# Shaping a minibinder against dihydroorotate dehydrogenase

The site on this target, a dihydroorotate dehydrogenase (quinone) sequence from Eubacteriales, mixes aromatic rings with acidic side chains. A 75-residue minibinder must cover greasy surface while compensating any polar groups it takes away from water.

Target: MEHINKKYYDGFEGEPEIQIIYRKGDDSQILVMWEGYFDQIMRLINPDESGWTGLSYYYNMYLGWYEESPWKIEDLQMALKQFESINSQKLCSEAKEILVSICDMINEAISNNYELFIARE

Starting binder: GPSPEELRREFIRRNFERVVRAMKNPQIGEASLAQLKRARSRGLRSALRDLRESGLLTPEMERQAAEAREALAAQ

Computed backbone of the complex, before any changes:
């Protein structure tokens, strides 16, 4: 069973999309968004003194889901920390809602020991 | 708020800026240099196509792209 939320892609048909895919055994929860909203979120993750790490490394180096999709998020704890560091006041309302949803999905994956993937289409 | 078309135009411009910045960044993590060069070159080609098709490509952006290619080649 797949539960697909496409709310944040409405109005962008034919444009690049990002999917956050939470696989729960035989079930999946998929959050679909226009890539521009994901970009707004990702650009607010700051590098540390040694450079970009975790998800922001792949985003800023044009790797990961830009090379192959779906791409497994290997370190969910670091990903969560990075998303939680964002000052959501700098985001439009759609991106704020997306950020909340991403954090919820990561927390559930950690709690239930399931996997998350990022896909770009 | 802004229309989807306004948001799309802003994204196309910002995406170009991000790719150019990435091409000038010498950071090498787990990826190989060859992997990074291919990914960034592909990203620049895509970003330039989007700018051109949307009528947003300027001579300054073409200059920035050339500089980014030189920077990547020097890595």
């Amino acid at each position: 069973m797949e539960h697909i939320n496409k709310k944040y892609y409405d109005g962008f048909e034919g444009e690049p999309e990002i999917q956050i895919i939470y696989r729960k055994g035989d079930d999946s929860q998929i959050l679909v968004m226009w890539e521009g909203y994901f970009d707004q979120i990702m650009r607010l993750i700051n590098p540390d003194e040694s450079g970009w790490t975790g998800l922001s490394y792949y985003y800023n180096m044009y790797l990961g889901w830009y090379e192959e999709s779906p791409w497994k998020i290997e370190d969910l704890q670091m990903a969560l920390k990075q998303f939680e560091s964002i000052n959501s006041q700098k985001l439009c309302s759609e991106a704020k809602e997306i950020l909340v949803s991403i954090c919820d999905m990561i927390n559930e994956a950690i709690s239930n020991n399931y996997e998350l993937f990022i896909a770009r289409e | 708020g802004p229309s989807p078309e306004e948001l799309r135009r802003e994204f196309i411009r910002r995406n170009f800026e991000r790719v150019v910045r990435a091409m000038k960044n010498p950071q090498i993590g787990e990826a190989s240099l060859a992997q990074l060069k291919r990914a960034r070159s592909r990203g620049l080609r895509s970003a330039l196509r989007d700018l051109r098709e949307s009528g947003l490509l300027t001579p300054e952006m073409e200059r920035q792209a050339a500089e980014a290619r030189e920077a990547l080649a020097a890595q």

All structures and outcomes here are computed from modelled interfaces, and none is measured. Each mutant is built on, and compared with, the current lead. Residues belong to the binder unless assigned to the target.

## 1. Positions 27 and 35

With methionine in place of both Gln27 and Gln35, predicted binding is looser. Loop residue Gln27 hydrogen-bonds to the target's Trp52 backbone, and Gln35, in helix 2, to target Glu67. Methionine cannot replace these bonds, which may explain the loss.

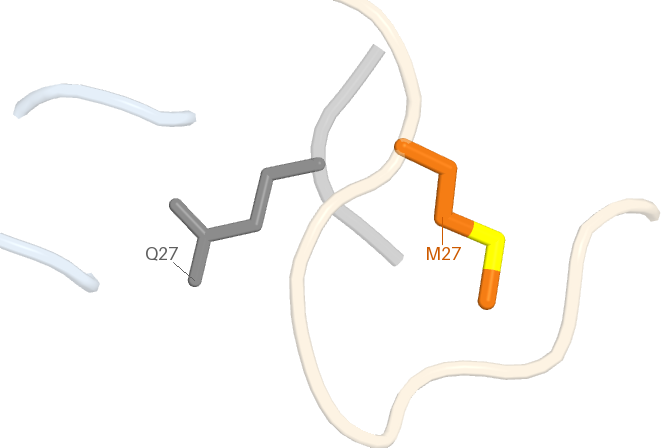
Methionine in place of Gln27, old binder overlaid on the new pose, with no target residue near enough to draw (throughout, old side chains are gray, new ones orange and target residues blue). Dashes in these pictures mark polar contacts in a single prediction; a bond that most other predictions lack is treated as absent in the text.

## 2. Positions 11, 27 and 31

With isoleucine in place of Phe11, alanine in place of Gln27 and methionine in place of Ala31, predicted affinity falls sharply. No reliable binding arrangement emerges. In helix 1, Phe11 lies against target Trp34, Glu35, Gly36 and Asp39, a patch that branched isoleucine may fit poorly.

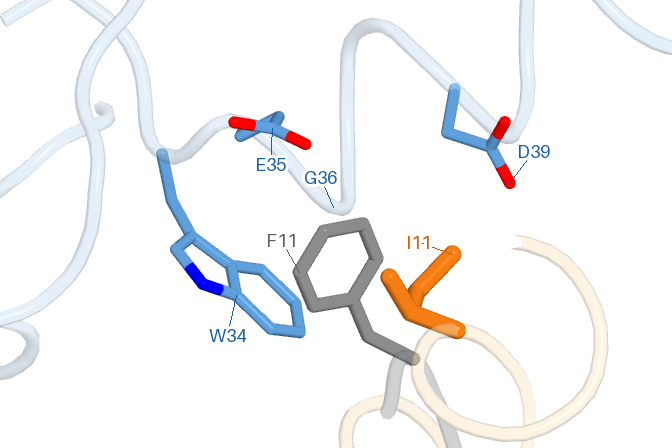
Isoleucine in place of Phe11, beside target Trp34, Glu35, Gly36 and Asp39.

## 3. Positions 8 and 30

With lysine in place of Arg8 and isoleucine in place of Glu30, the modelled interface becomes stronger. Lys8 preserves the salt bridge to target Glu15. Ile30 trades a hydrogen bond to target Tyr58 for packing and a backbone bond with target Tyr57, plausibly covering the ring better. This mutant becomes the current lead.

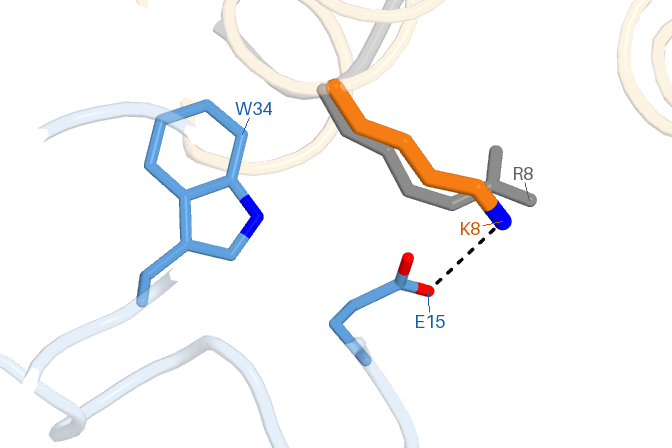
Lysine in place of Arg8, beside target Glu15 and Trp34.

## 4. Positions 8, 11 and 21

Glutamate in place of Lys8, isoleucine in place of Phe11 and methionine in place of Arg21 are predicted to loosen binding greatly. The placement is uncertain, but Glu8 would face target Glu15 with like charge. Arg21 has no stable contact to lose.

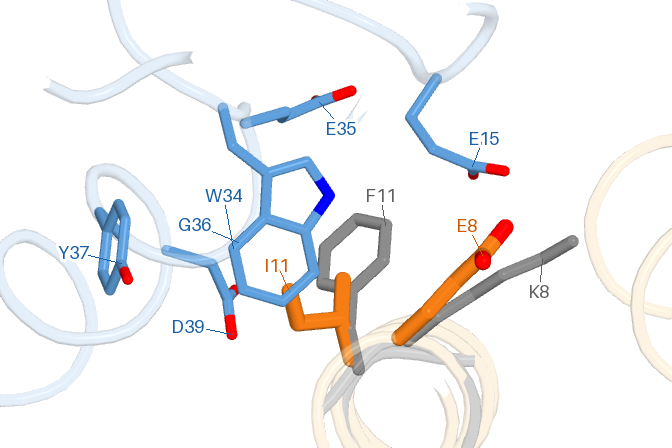
Glutamate at 8 and isoleucine at 11, overlaid on the earlier pose near target Glu15, Trp34 and Asp39.

## 5. Positions 11 and 14

Predicted affinity drops steeply with histidine in place of Phe11 and serine in place of Arg14. His11 keeps the packing and hydrogen-bonds to target Asp39, while Ser14 replaces like-charge contact with target Arg43 with a hydrogen bond. Although Asn15 loses its backbone bond to target Tyr62, the contacts hardly explain so large a drop.

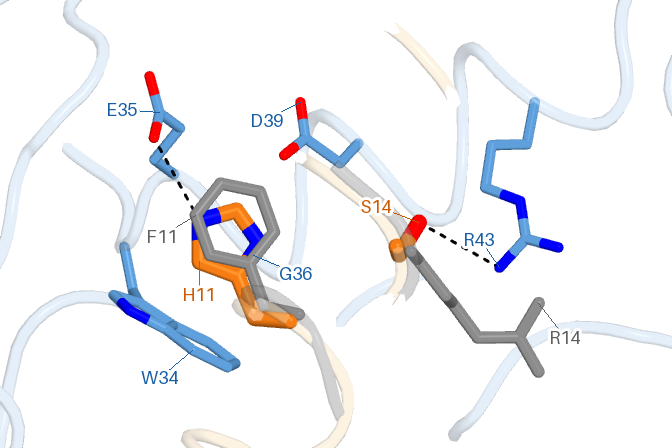
Histidine at 11 and serine at 14, near target Trp34, Asp39 and Arg43.

## 6. Positions 11, 25 and 43

Histidine in place of Phe11, leucine in place of Asn25 and alanine in place of Gly43 greatly weaken the modelled interface. His11 bonds to target Glu35, Ala43 meets target Leu63, and Leu25 remains peripheral. The binder shifts, perhaps at a cost: Lys8 loses its salt bridge and Asn15 its bonds to target Tyr62.

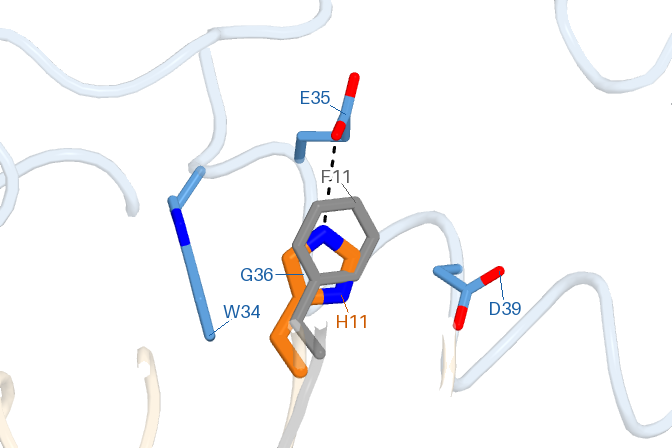
Histidine in place of Phe11, beside target Trp34, Glu35, Gly36 and Asp39.

## 7. Positions 8, 21 and 40

With glutamine in place of both Lys8 and Arg21, and tyrosine in place of Arg40, computed binding is far looser. No trustworthy arrangement is found. Neutral Gln8 cannot form a salt bridge with target Glu15, though the other mutations may contribute.

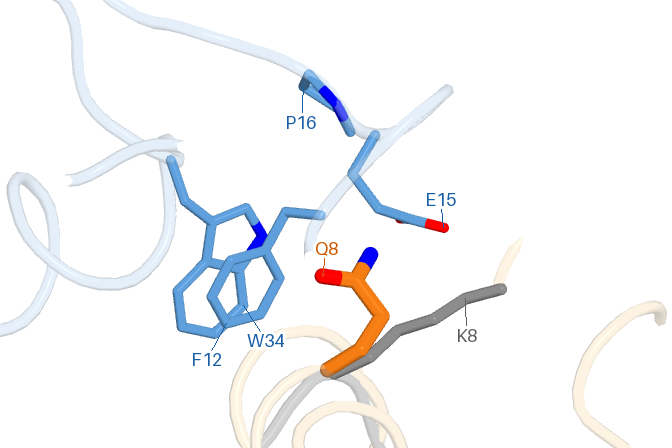
Glutamine in place of Lys8, overlaid on the earlier pose near target Phe12, Glu15 and Trp34.

## 8. Positions 7 and 22

Expected affinity is much diminished with phenylalanine in place of Leu7 and glutamate in place of Ala22. The docking is unresolved. A ring may crowd Leu7's spot against target Phe12 and Trp34, or glutamate may suit the space near target Asn60 poorly.

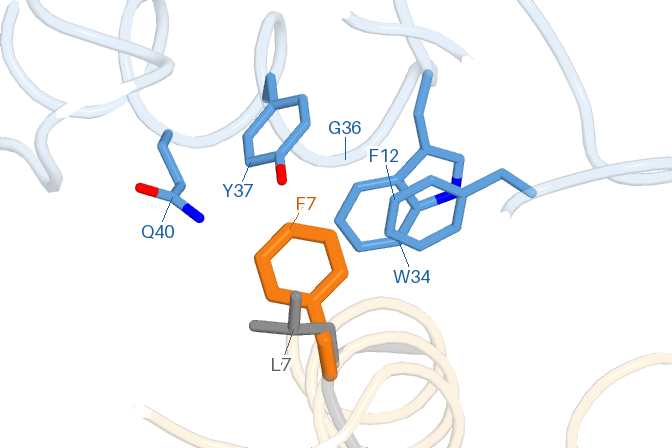
Phenylalanine in place of Leu7, overlaid on the earlier pose near target Phe12 and Trp34.

## 9. Positions 15 and 27

With lysine in place of Asn15 and asparagine in place of Gln27, the modelled interface becomes much weaker. Lys15 gives up hydrogen bonds to target Tyr62 and approaches positively charged target Arg120. Asn27, one carbon shorter than glutamine, apparently cannot reach the target's Trp52 backbone.

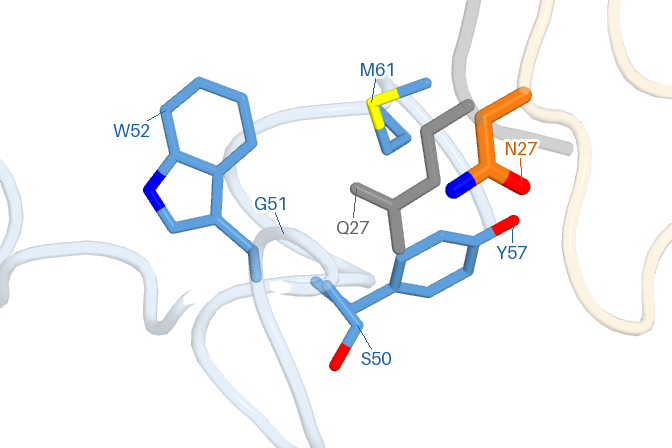
Asparagine in place of Gln27, near target Gly51, Trp52 and Met61.

## 10. Positions 8 and 27

Glutamate in place of Lys8 and arginine in place of Gln27 are expected to give far looser binding. No dependable complex emerges. Repulsion from target Glu15 is again plausible, and arginine may be too long for glutamine's niche.

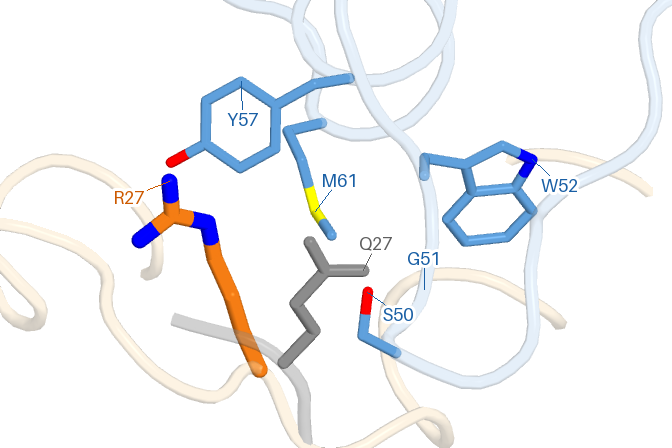
Arginine in place of Gln27, overlaid on the earlier pose near target Gly51, Trp52 and Met61.

## 11. Positions 27 and 39

Predicted affinity falls heavily with phenylalanine in place of Gln27 and methionine in place of Ala39. Phe27 touches target Met61 but cannot bond to the target's Trp52 backbone. Met39 contacts target Tyr62, as alanine does, while Asn15's bonds to that tyrosine disappear. Added bulk seems a poor exchange for hydrogen bonds here.

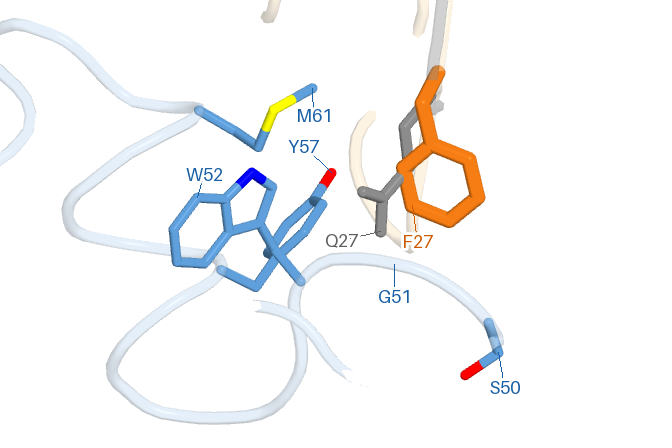
Phenylalanine in place of Gln27, near target Gly51, Trp52 and Met61.

## 12. Positions 22 and 43

Aspartate in place of Ala22 and methionine in place of Gly43 leave the modelled interface far weaker. Both press against target Tyr62, with Asp22 hydrogen-bonding to it and Met43 also reaching target Tyr66. Asn15 loses its own bonds to that first tyrosine, suggesting that the new contacts displace useful ones.

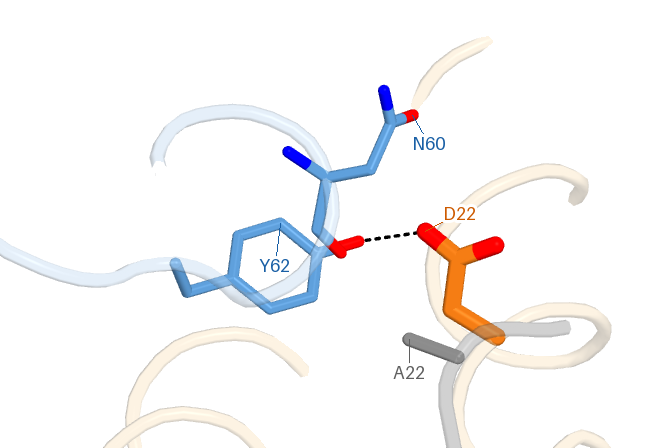
Aspartate in place of Ala22, beside target Asn60 and Tyr62.

## 13. Positions 8 and 40

Arginine in place of Lys8 and leucine in place of Arg40 are predicted to tighten binding. The salt bridge to target Glu15 persists. Where Arg40 only grazes target Met61, Leu40 nestles against both it and target Tyr62, a plausible hydrophobic gain. Both mutations enter the current lead.

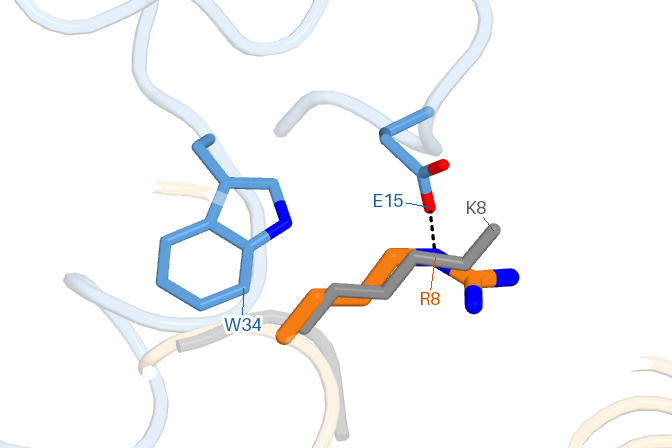
Arginine in place of Lys8, beside target Glu15 and Trp34.

## 14. Positions 7 and 18

Expected affinity declines sharply with aspartate in place of Leu7 and leucine in place of Arg18. The binder finds no convincing placement. Asp7 would put charge against target Trp34, and Leu18 cannot reproduce arginine's salt bridge to target Asp39 or its hydrogen bonds to target Tyr59 and Tyr62.

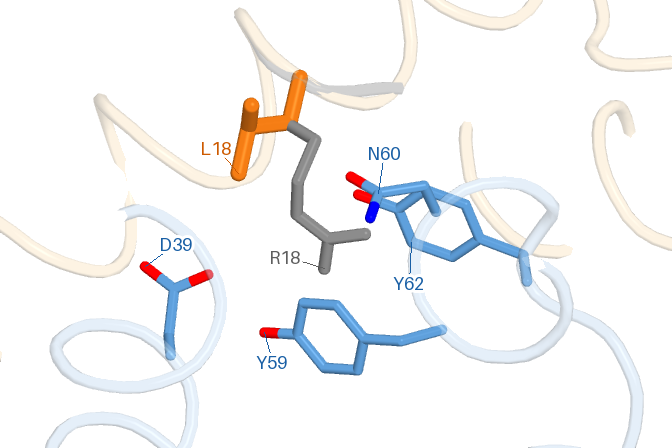
Leucine in place of Arg18, overlaid on the earlier pose near target Asp39, Tyr59 and Tyr62.

## 15. Positions 4, 11 and 14

With arginine in place of Pro4, histidine in place of Phe11 and serine in place of Arg14, the modelled interface strengthens. Arg4 retains contact with target Phe12 and adds a hydrogen bond to the target's Gly11 backbone. His11 bonds to target Glu35 and Asp39, and Ser14 to target Arg43. All three join the current lead.

The histidine and serine pair fares badly in mutant 5, so context appears to matter. Positions 8 and 40 also differ from that mutant, so Arg4 cannot take sole credit.

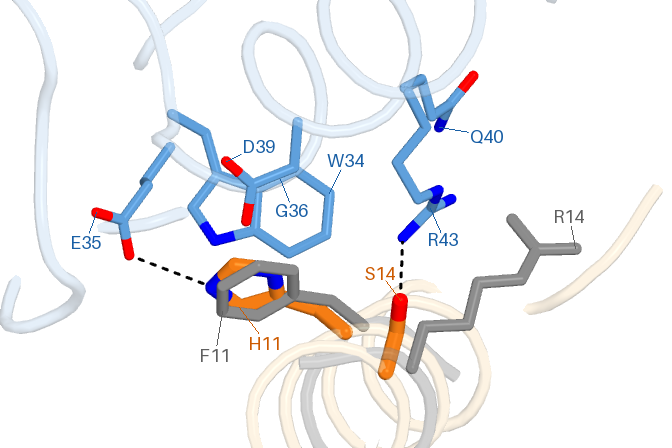
Histidine at 11 and serine at 14, near target Trp34, Glu35, Asp39 and Arg43.

## 16. Positions 18, 22 and 36

Alanine in place of Arg18, glycine in place of Ala22 and tyrosine in place of Leu36 are expected to loosen binding greatly. The binder moves, and Arg18's hydrogen bonds to target Tyr59, Tyr62 and Tyr66 vanish. Gly22 loses target Met61 and may destabilize helix 1, while Tyr36 exchanges target Leu63 for Trp52.

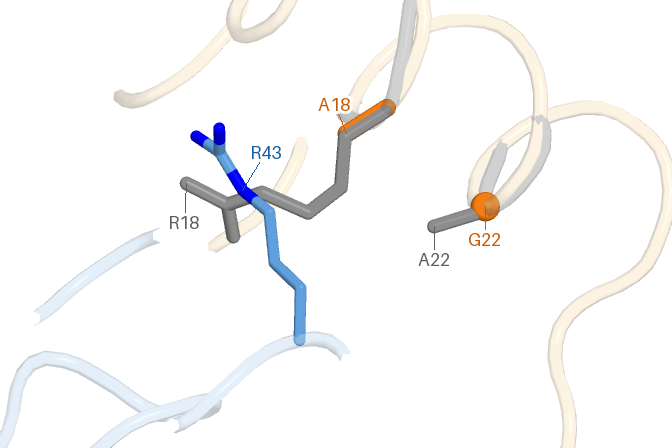
Alanine at 18 and glycine at 22, with target Arg43 and the old binder overlaid on the new pose.

## 17. Positions 4 and 36

Predicted affinity is much reduced with methionine in place of Arg4 and arginine in place of Leu36. Met4 keeps the packing but loses the bond to target Gly11. Arg36 abandons target Met61 and Leu63, a greasy patch presumably ill suited to charge.

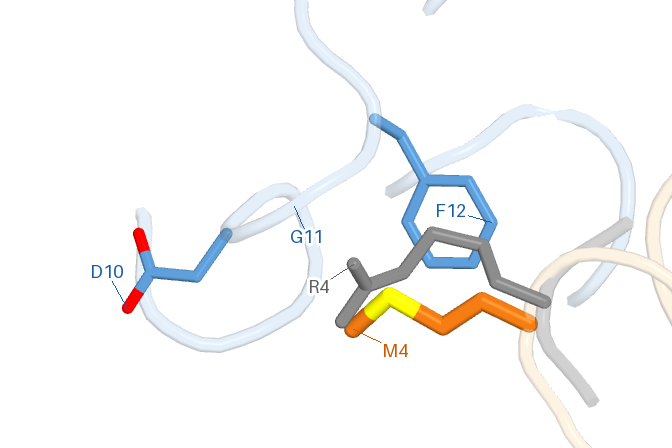
Methionine in place of Arg4, beside target Asp10, Gly11 and Phe12.

## 18. Positions 8 and 15

With lysine in place of Arg8 and tyrosine in place of Asn15, the modelled interface weakens greatly. Lys8 makes no salt bridge here, although it does in mutant 3. Tyr15 bonds to target Tyr66, but its bulk may disturb neighbours: His11 loses its bond to target Asp39, and Arg18 its bond to the target's Tyr59 backbone.

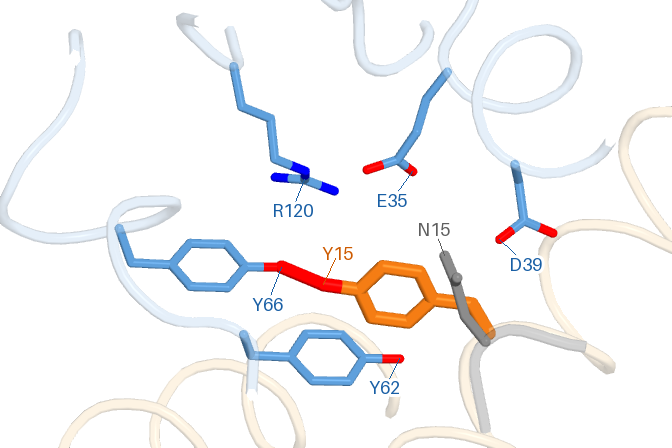
Tyrosine in place of Asn15, near target Glu35, Tyr62 and Tyr66.

## What this target wants

The best design is mutant 15, with a confidently modelled interface and far stronger predicted binding than the start. It carries Arg4, His11, Ser14, Ile30 and Leu40, with Arg8 restored.

Final binder: GPSREELRREHIRSNFERVVRAMKNPQIGIASLAQLKRALSRGLRSALRDLRESGLLTPEMERQAAEAREALAAQ

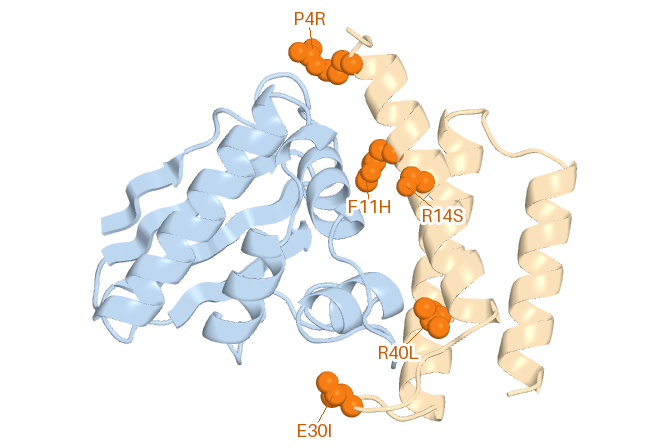
The final complex, with the target pale blue, the binder pale orange and side chains differing from the start as orange spheres.

Because mutations come in groups, preferences at single positions are inferences. Along helix 1, the predictions favor leucine at 7 against target Trp34, a positive charge at 8 for target Glu15, and a flat ring at 11. Histidine there, with Ser14, is favored only in the design that also has Arg4, Arg8 and Leu40. Asn15 and Arg18 supply hydrogen bonds to the target's tyrosines.

In the loop, the predictions favor glutamine at 27 to reach the target's Trp52 backbone, and isoleucine at 30 against target Tyr57 and Tyr58. On helix 2, they favor leucines at 36 and 40 over target Met61, Tyr62 and Leu63, with Gln35 bonding to target Glu67.

They disfavor acids at 7, 8 or 22, isoleucine at 11, charge at 36, replacement of Arg18 or Gln27, and added bulk at 15, 39 or 43 around target Tyr62.